The starting design was an antibody Fv directed at a bacterial MqsA-type zinc finger domain-containing protein. All structures and binding outcomes described here came from computation, and none was measured.

Target sequence: MKYIDEKCAVCGGQMIEKKVEKLLRGGKNMASVNVTAEVCLHCGERFYSPQIIERFEEIELELEREKTQNFQMVGHAFQIAF

Starting design: VH: QVQLVQSGAEVKKPGSSVKVSCKASGYTFTSYAIHWVRQAPGQGLEWMGWIIPKYGTAQYNEKFKGRVTITADKSTSTAYMELSSLRSEDTAVYYCARIDGGLDYWGQGTTVTVSS VL: DIQMTQSPSSLSASVGDRVTITCKASQNVKNVLAWYQQKPGKAPKSLISSASTLQSGVPSRFSGSGSGTDFTLTISSLQPEDFATYFCQQMKTSQHTFGQGTKVEIK

Predicted starting complex, target first:
């Protein structure tokens, strides 16, 4: 595990670069993506590059518009009444 | 050696805008976010937001969202805070500060006076 | 937002006194809390980070303790240069908040 030189913008803590799972939602659809993030070891805040954020927004729009035919289906989600 | 030097005092009319600069030296500018904090006369400290110079992305205190813009210029190692639609309540000293475990280095402060 | 409440708002003390200032958070901020000292007409100075870590160049008479919601700044033997206003700040969330400050005055 290797620290990066940049400090956390929230708390000033040490950060590492690591691959994280990000859940994205659009309309009634949800997708999981694995992306590289800078993660603060002190407060847990995640930081993404502007390019990755832009990609998230594109995916959220595709999910909302149900343009998911090229996405890999991995399971089902259920709504439970209480 | 770390130093944050801010632009000079400003006197402004209500409804106008002010842009305060914060020039950093003595460290790697893109490795640390810059925070902005203000203090009205006789009052406490109020956090306004931060900028990540590496990405140019900012986060703002919701109280000021819509009136504050925080930017950074990597080529000059300078952060900026612009506050628009000024009111008398915005009369304060405005500080920039570097984040490293806390706000470890502060600028000297910029007095902004808003008077009719 | 997380409110930070300092106690007392002001106090009077003599050189050599032990001074204790408390800071209470409205929600758990773990140890992501800092303390600052400010003298009139000057920018704040960092004293303590991570609730208890003394910043470089800060005298050892300053100490911080606590976690979660209750935090304490202690000055073990007050010196003439310690008469100032002290602030706590939570940095656990992206919406930072400061305590209202504690003014320490000469008795």
């Amino acid at each position: 595990m290797k620290y990066i030189d940049e400090k956390c913008a929230v708390c000033g803590g040490q950060m590492i670069e690591k691959k994280v799972e990000k859940l994205l939602r659009g309309g009634k659809n949800m997708a999981s993506v694995n992306v590289t993030a800078e993660v603060c070891l002190h407060c847990g805040e995640r930081f993404y590059s502007p390019q990755i954020i832009e990609r998230f927004e594109e995916i959220e729009l595709e999910l909302e518009r149900e343009k998911t035919q090229n996405f890999q289906m991995v399971g089902h989600a259920f709504q439970i009444a209480f | 050696q770390v130093q944050l030097v801010q632009s000079g005092a400003e006197v402004k009319k209500p409804g106008s805008s002010v842009k305060v600069s914060c020039k950093a030296s003595g460290y790697t500018f893109t490795s640390y976010a810059i925070h902005w904090v203000r203090q009205a006369p006789g009052q406490g400290l109020e956090w306004m937001g931060w900028i990540i110079p590496k990405y140019g992305t900012a986060q703002y205190n919701e109280k000021f969202k819509g009136r504050v813009t925080i930017t950074a210029d990597k080529s000059t190692s300078t952060a900026y805070m612009e506050l628009s639609s000024l009111r008398s309540e915005d009369t304060a000293v405005y500080y920039c500060a570097r984040i490293d475990g806390g706000l470890d280095y502060w600028g000297q402060g910029t007095t902004v006076t808003v008077s009719s | 937002d997380i409110q930070m409440t300092q106690s007392p708002s002001s106090l009077s003390a003599s050189v050599g006194d032990r001074v204790t200032i408390t800071c209470k958070a409205s929600q758990n901020v773990k140890n992501v809390l800092a303390w600052y000292q400010q003298k009139p007409g000057k920018a704040p100075k960092s004293l303590i980070s991570s609730a208890s870590t003394l910043q470089s160049g800060v005298p050892s008479r300053f100490s911080g303790s606590g976690s979660g919601t209750d935090f304490t700044l202690t000055i073990s033997s007050l010196q003439p240069e310690d008469f100032a206003t002290y602030f706590c700040q939570q940095m656990k969330t992206s919406q930072h908040t400061f305590g209202q400050g504690t003014k320490v005055e000469i008795k």

Binder residues carry H: or L: for the heavy or light chain, target residues have no prefix, and numbering is sequential along each chain. The Fv sat over the target loop from Lys7 to Gly12. CDR-H1 and CDR-H3 flanked Lys7 and hydrogen-bonded to the loop's backbone, while H:Ala33, H:Trp50, H:Ile52 and H:Ile99 surrounded Ala9. CDR-H2 reached Glu6, Glu38 and the stretch from Phe47 to Pro50, and the light chain met Val10, Cys11 and His42. Each variant was compared with its parent, the best design up to that point.

## Variant 1: CDR-H3 and CDR-L1

With H:I99W, H:D100W and L:V32T, predicted association was strongly disfavored relative to the parent. H:Ile99 had rested against Ala9, Cys11 and Gly12, H:Asp100 had paired with Lys7, and L:Val32 had touched His42. The variant could not be placed reliably. Adjacent indoles may have crowded the loop, although no substitution was tested alone.

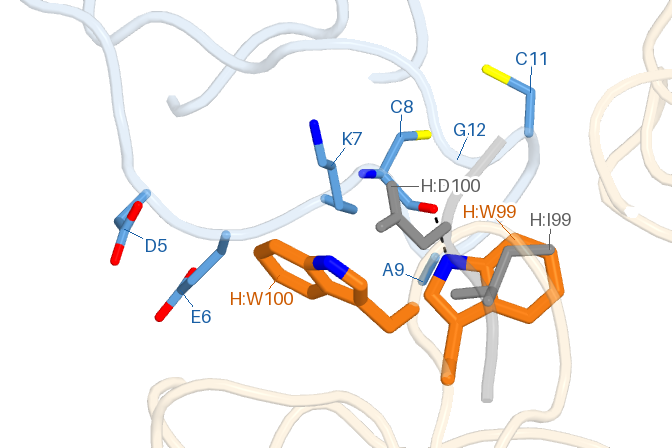
H:I99W and H:D100W near Lys7, Ala9, Cys11 and Gly12, with old side chains gray, new ones orange and target residues blue. Each close-up shows one of several predicted models, with close polar atoms joined by dashes; only those that persist from model to model count as bonds in the text.

## Variant 2: CDR-H2, CDR-L1 and CDR-L2

The variant carrying H:Y55F, L:V32Y and L:S50N was predicted to bind far less tightly than the parent. It lacked the H:Tyr55 hydroxyl that had bonded to Glu38 and had larger side chains at both light-chain positions beside His42. No dependable pose emerged to distinguish these effects.

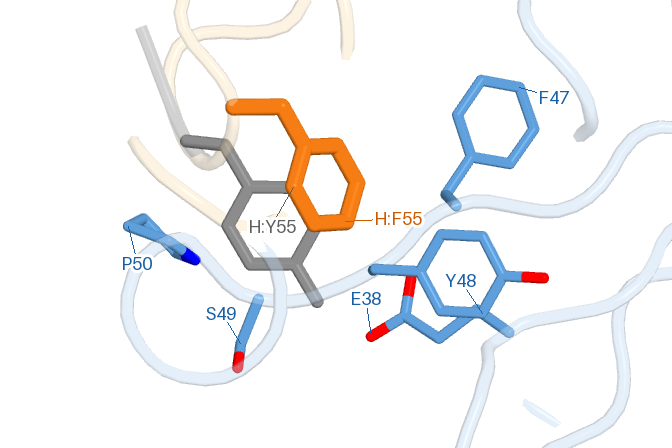
H:Y55F beside Glu38 and Phe47 to Pro50.

## Variant 3: CDR-H2 and CDR-L1

In the predictions, the combination of H:I52M, H:Y55S and L:N31L performed on par with the parent. Methionine preserved the nonpolar contact with Ala9 and Phe47, but serine made no lasting contact, leucine could not hydrogen-bond to His42, and H:Lys54 lost its salt bridges to Glu6 and Glu38. New contacts, including H:Trp50 with Phe47 and a backbone bond from H:Gly101 to Cys11, may have compensated. The parent was retained.

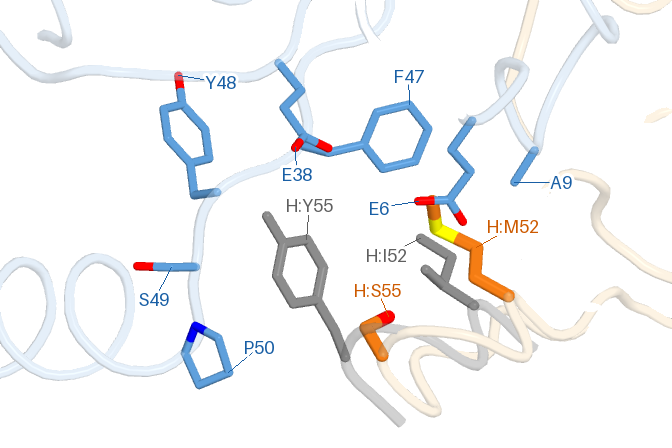
H:I52M and H:Y55S near Ala9, Glu38 and Phe47 to Pro50.

## Variant 4: CDR-H2

H:Y55F alone appeared detrimental to predicted binding. The ring still lay against Tyr48, Ser49 and Pro50, but the hydrogen bond to Glu38 was gone. The hydroxyl therefore seemed useful on this ring, although variant 3 had tolerated its absence amid other changes.

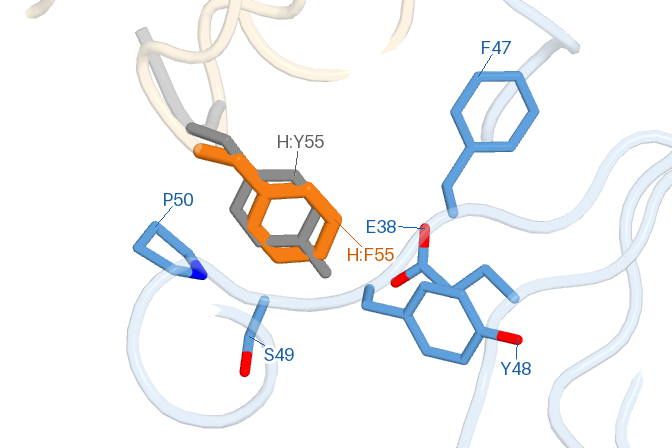
H:Y55F with Glu38, Tyr48, Ser49 and Pro50.

## Variant 5: CDR-H3

H:G102L strongly disfavored the modelled association and left no reliable pose. H:Gly102 had only grazed Cys11, so lost contact was an unlikely explanation. Glycine may instead have allowed a backbone conformation or tight fit that this short loop needed.

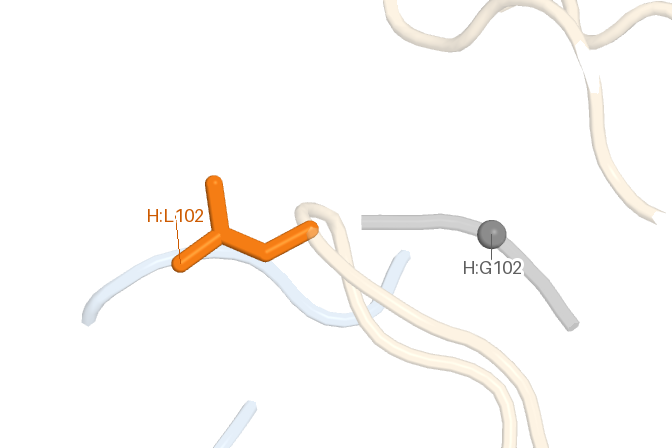
H:G102L laid onto the parent's pose, with no target residue close enough to be drawn.

## Variant 6: CDR-H1

The H:Y32F variant was expected to bind about as tightly as the parent and did not replace it. Phenylalanine lay against Lys7 as tyrosine had, suggesting that the ring supplied this contact and the hydroxyl added little.

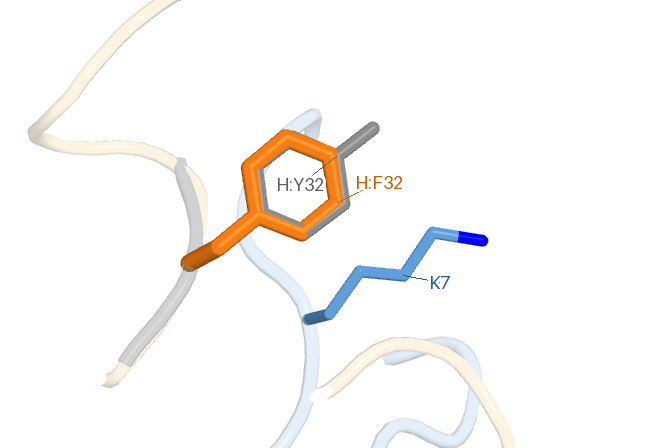
H:Y32F beside Lys7.

## Variant 7: CDR-H1 and CDR-L2

The variant with H:S31E, H:Y32E and L:S50D performed far worse than the parent in the predictions, and its placement was uncertain. H:Ser31 had bonded to Lys7 through its backbone, and L:Ser50 had brushed His42. Although glutamate could pair with Lys7, the substitutions removed the ring against it and added negative charge near Asp5 and Glu6, either of which could have been costly.

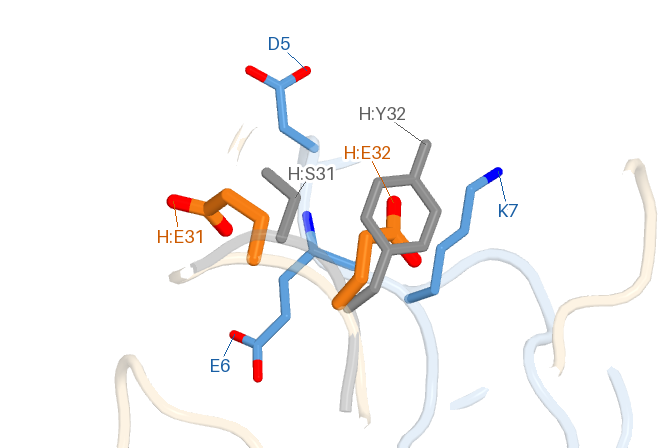
H:S31E and H:Y32E laid onto the parent's pose near Asp5, Glu6 and Lys7.

## Variant 8: CDR-H2

H:Y55R appeared harmful to computed binding. Arginine formed a salt bridge with Glu38 but gave up the tyrosine's contacts with Tyr48, Ser49 and Pro50. An ion pair evidently did not make up for that surface in this setting.

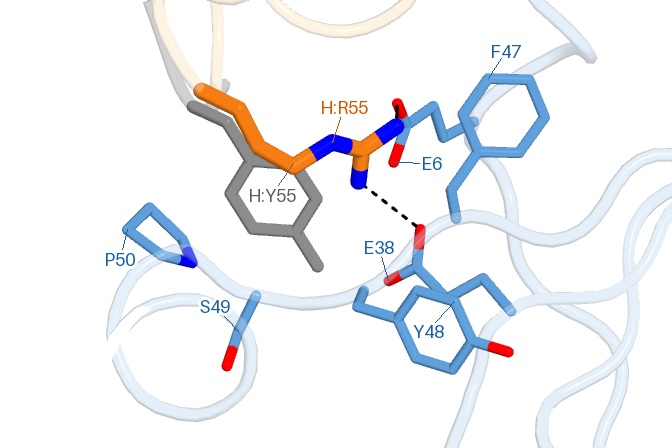
H:Y55R near Glu6, Glu38 and Phe47 to Pro50.

## Variant 9: CDR-H3

With H:I99V and H:D100N, predicted association matched that of the parent, which was kept. The smaller valine still reached Ala9, Cys11 and Gly12, whereas neutral asparagine lost the salt bridge and only skimmed Lys7 and Gly12. That bridge seemed dispensable, perhaps offset by gains such as a backbone bond between H:Gly102 and Cys11.

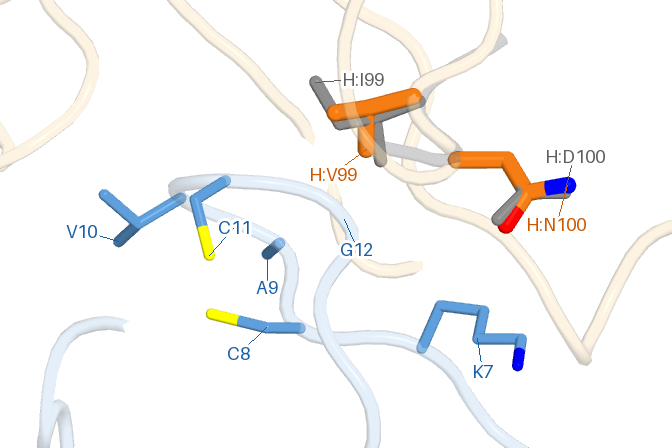
H:I99V and H:D100N along the loop from Lys7 to Gly12.

## Variant 10: CDR-H1, CDR-H2 and CDR-L3

The variant combining H:Y32K, H:K54H and L:T93L was expected to bind much more weakly than the parent. It placed a positive charge beside Lys7, replaced the lysine that paired with Glu6 and Glu38, and enlarged a residue at the edge of Val10. Poorer charge matching was a plausible cause, but no trustworthy pose was available to support it.

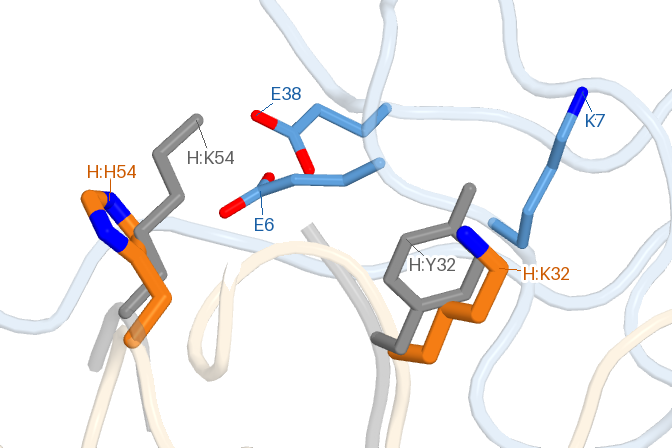
H:K54H and H:Y32K near Glu6, Lys7 and Glu38.

## Variant 11: CDR-H2 and CDR-H3

The variant carrying H:Y55W and H:D100N performed better than the parent in the predictions. Tryptophan lost the hydrogen bond to Glu38 but spread across that residue and Phe47 to Pro50, and H:Trp50 also reached Phe47. Asparagine again gave up the Lys7 salt bridge. The broader ring was the likelier source of the gain, given variant 9, but it was not tested alone. Both substitutions were carried forward.

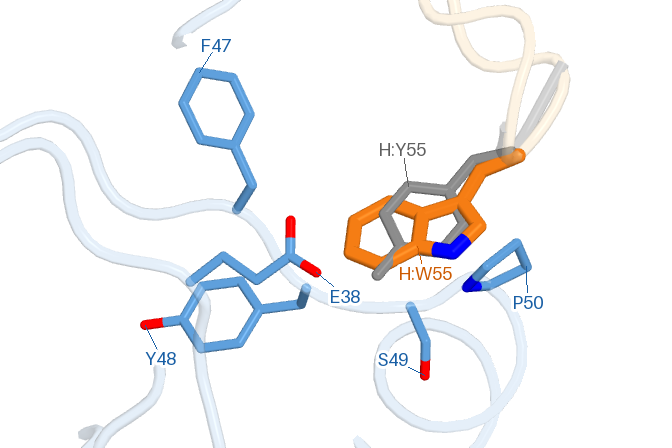
H:Y55W against Glu38 and Phe47 to Pro50.

## Variant 12: CDR-H1

H:S31Y appeared beneficial to predicted binding and was retained. Tyrosine kept the backbone bond to Lys7, lay along Asp5 and Glu6, and hydrogen-bonded to Asp5. A long, neutral donor seemed to suit this acidic edge well enough to outweigh the loss of H:Trp55 contacts with Glu38, Phe47 and Tyr48.

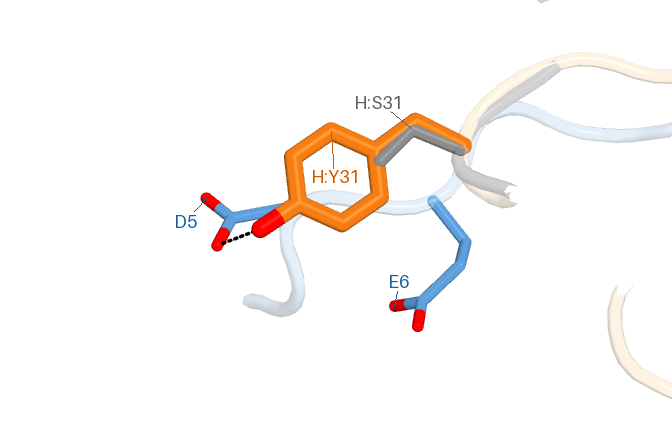
H:S31Y beside Asp5 and Glu6.

## Variant 13: CDR-H1 and CDR-H3

With H:H35L and H:G101Y, modelled association was disfavored relative to the parent. H:Tyr101 kept the backbone bond to Gly12 and added contacts with Cys11, Gly13, Gln14 and His42. Leucine, however, could not reproduce the hydrogen bond from H:His35 to the Ala9 backbone, and H:Lys54 parted from Glu38. These losses may have outweighed the new contacts, although the substitutions were not separated.

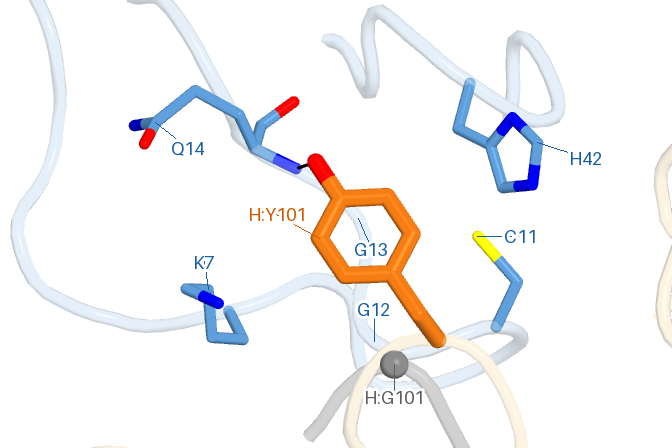
H:G101Y near Cys11 to Gln14 and His42.

## Variant 14: CDR-H1, CDR-H2 and CDR-H3

The variant with H:Y32N, H:W50L and H:G102R was predicted to bind far less tightly than the parent and had no credible pose. It removed the ring beside Lys7 and the indole against Ala9 and Phe47. It also replaced H:Gly102, which alone might have sufficed, judging from variant 5.

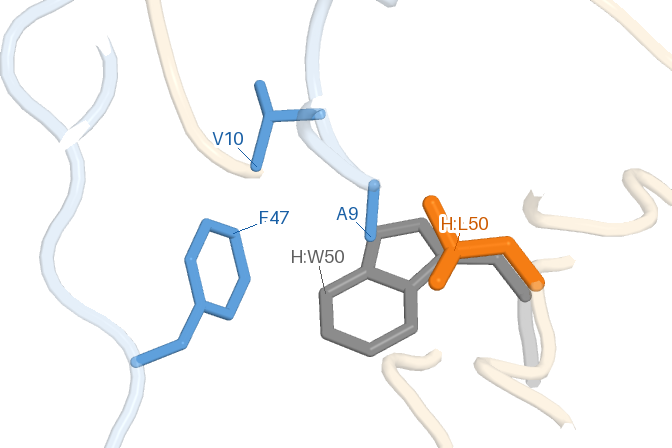
H:W50L laid onto the parent's pose near Ala9, Val10 and Phe47.

## Variant 15: CDR-H1 and CDR-H2

In the predictions, H:Y32H together with H:K54M performed far worse than the parent. Histidine still touched Lys7, but uncharged methionine lost the salt bridges to Glu6 and Glu38, and H:Tyr31 no longer lay against Glu6. Removing the positive charge was the more likely cause. Variant 3, however, had lost those bridges without a net penalty while keeping the lysine, and the more polar histidine may have contributed.

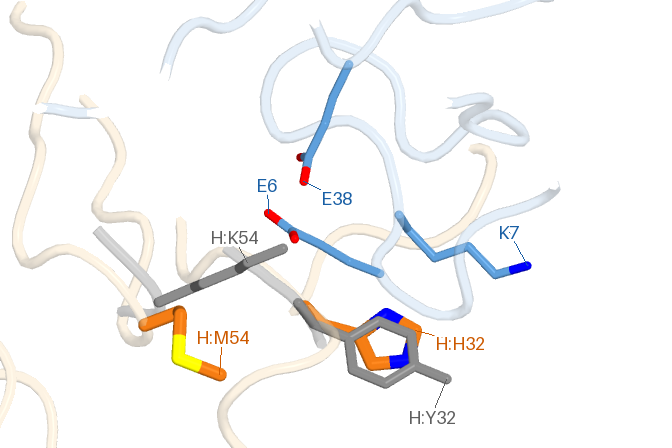
H:K54M and H:Y32H near Glu6, Lys7 and Glu38.

## Variant 16: CDR-H2 and CDR-L3

The combination of H:I52Y, L:K92F and L:H96L appeared beneficial to computed binding and became the parent. H:Tyr52 traded contacts with Ala9 and Phe47 for contact with Glu6 and a hydrogen bond to Glu38, and H:Trp55 regained Glu38, Phe47 and Tyr48. L:Phe92 settled against Cys43, which lysine had scarcely reached, while L:Leu96 kept contact with Val10 but lost the bond to its backbone. Both the new donor and the added nonpolar surface could have helped.

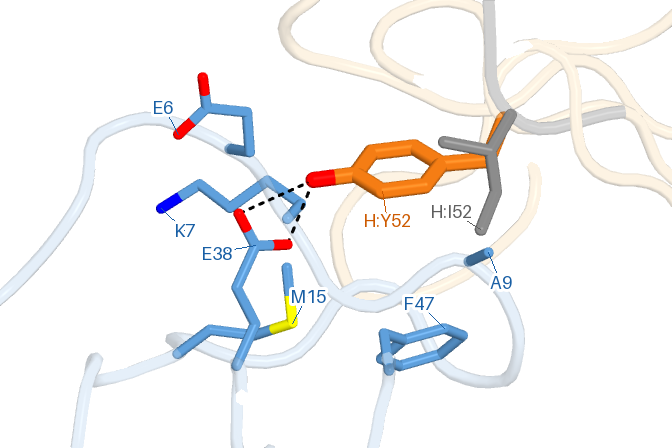
H:I52Y near Glu6, Ala9, Glu38 and Phe47.

## Variant 17: CDR-H2

H:Y52D strongly disfavored the predicted association. Aspartate lost the tyrosine's interactions with Glu6 and Glu38 and made no persistent contact of its own. A short carboxylate was probably repelled by these glutamates, and it lacked the nonpolar bulk shared by isoleucine, methionine and tyrosine.

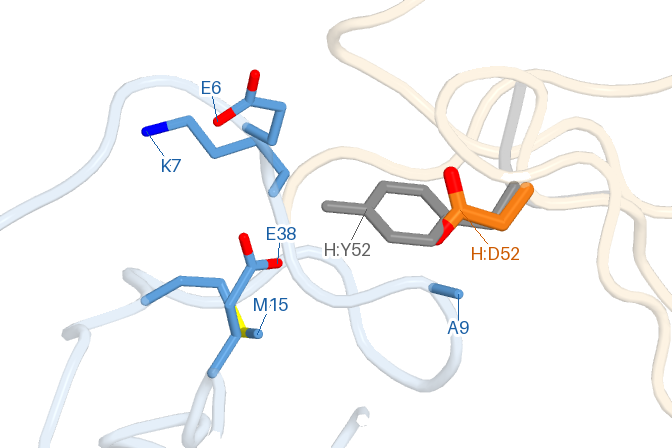
H:Y52D near Glu6 and Glu38.

## The resulting design

Variant 16 was the best design overall, with a confidently modelled interface and far better predicted binding than the start. It carried H:S31Y, H:I52Y, H:Y55W, H:D100N, L:K92F and L:H96L.

Final design: VH: QVQLVQSGAEVKKPGSSVKVSCKASGYTFTYYAIHWVRQAPGQGLEWMGWIYPKWGTAQYNEKFKGRVTITADKSTSTAYMELSSLRSEDTAVYYCARINGGLDYWGQGTTVTVSS VL: DIQMTQSPSSLSASVGDRVTITCKASQNVKNVLAWYQQKPGKAPKSLISSASTLQSGVPSRFSGSGSGTDFTLTISSLQPEDFATYFCQQMFTSQLTFGQGTKVEIK

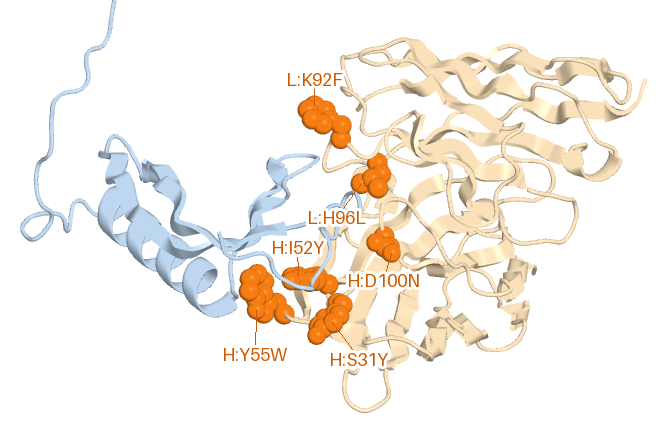
The final complex, with the target pale blue, the binder pale orange and side chains that differ from the start shown as orange spheres.

The predictions favored meeting the target's acidic patch of Asp5, Glu6 and Glu38 with neutral aromatic donors, H:Tyr31 and H:Tyr52, alongside the positive charge of H:Lys54. They also favored a broad ring, H:Trp55, over Phe47 to Pro50, and either tyrosine or phenylalanine at H:32 against Lys7. The central loop was held by H:His35, H:Trp50, a compact aliphatic residue at H:99 and the backbone of H:Gly101, with nonpolar light-chain residues covering Val10, Cys11 and Cys43. Most of these preferences rested on combined substitutions.

The changes most clearly disfavored were aspartate at H:52, leucine in place of H:Gly102, and phenylalanine or arginine in place of H:Tyr55. More tentatively, the predictions argued against acidic residues in CDR-H1, removal of H:Lys54 or H:His35, and added bulk in CDR-H3.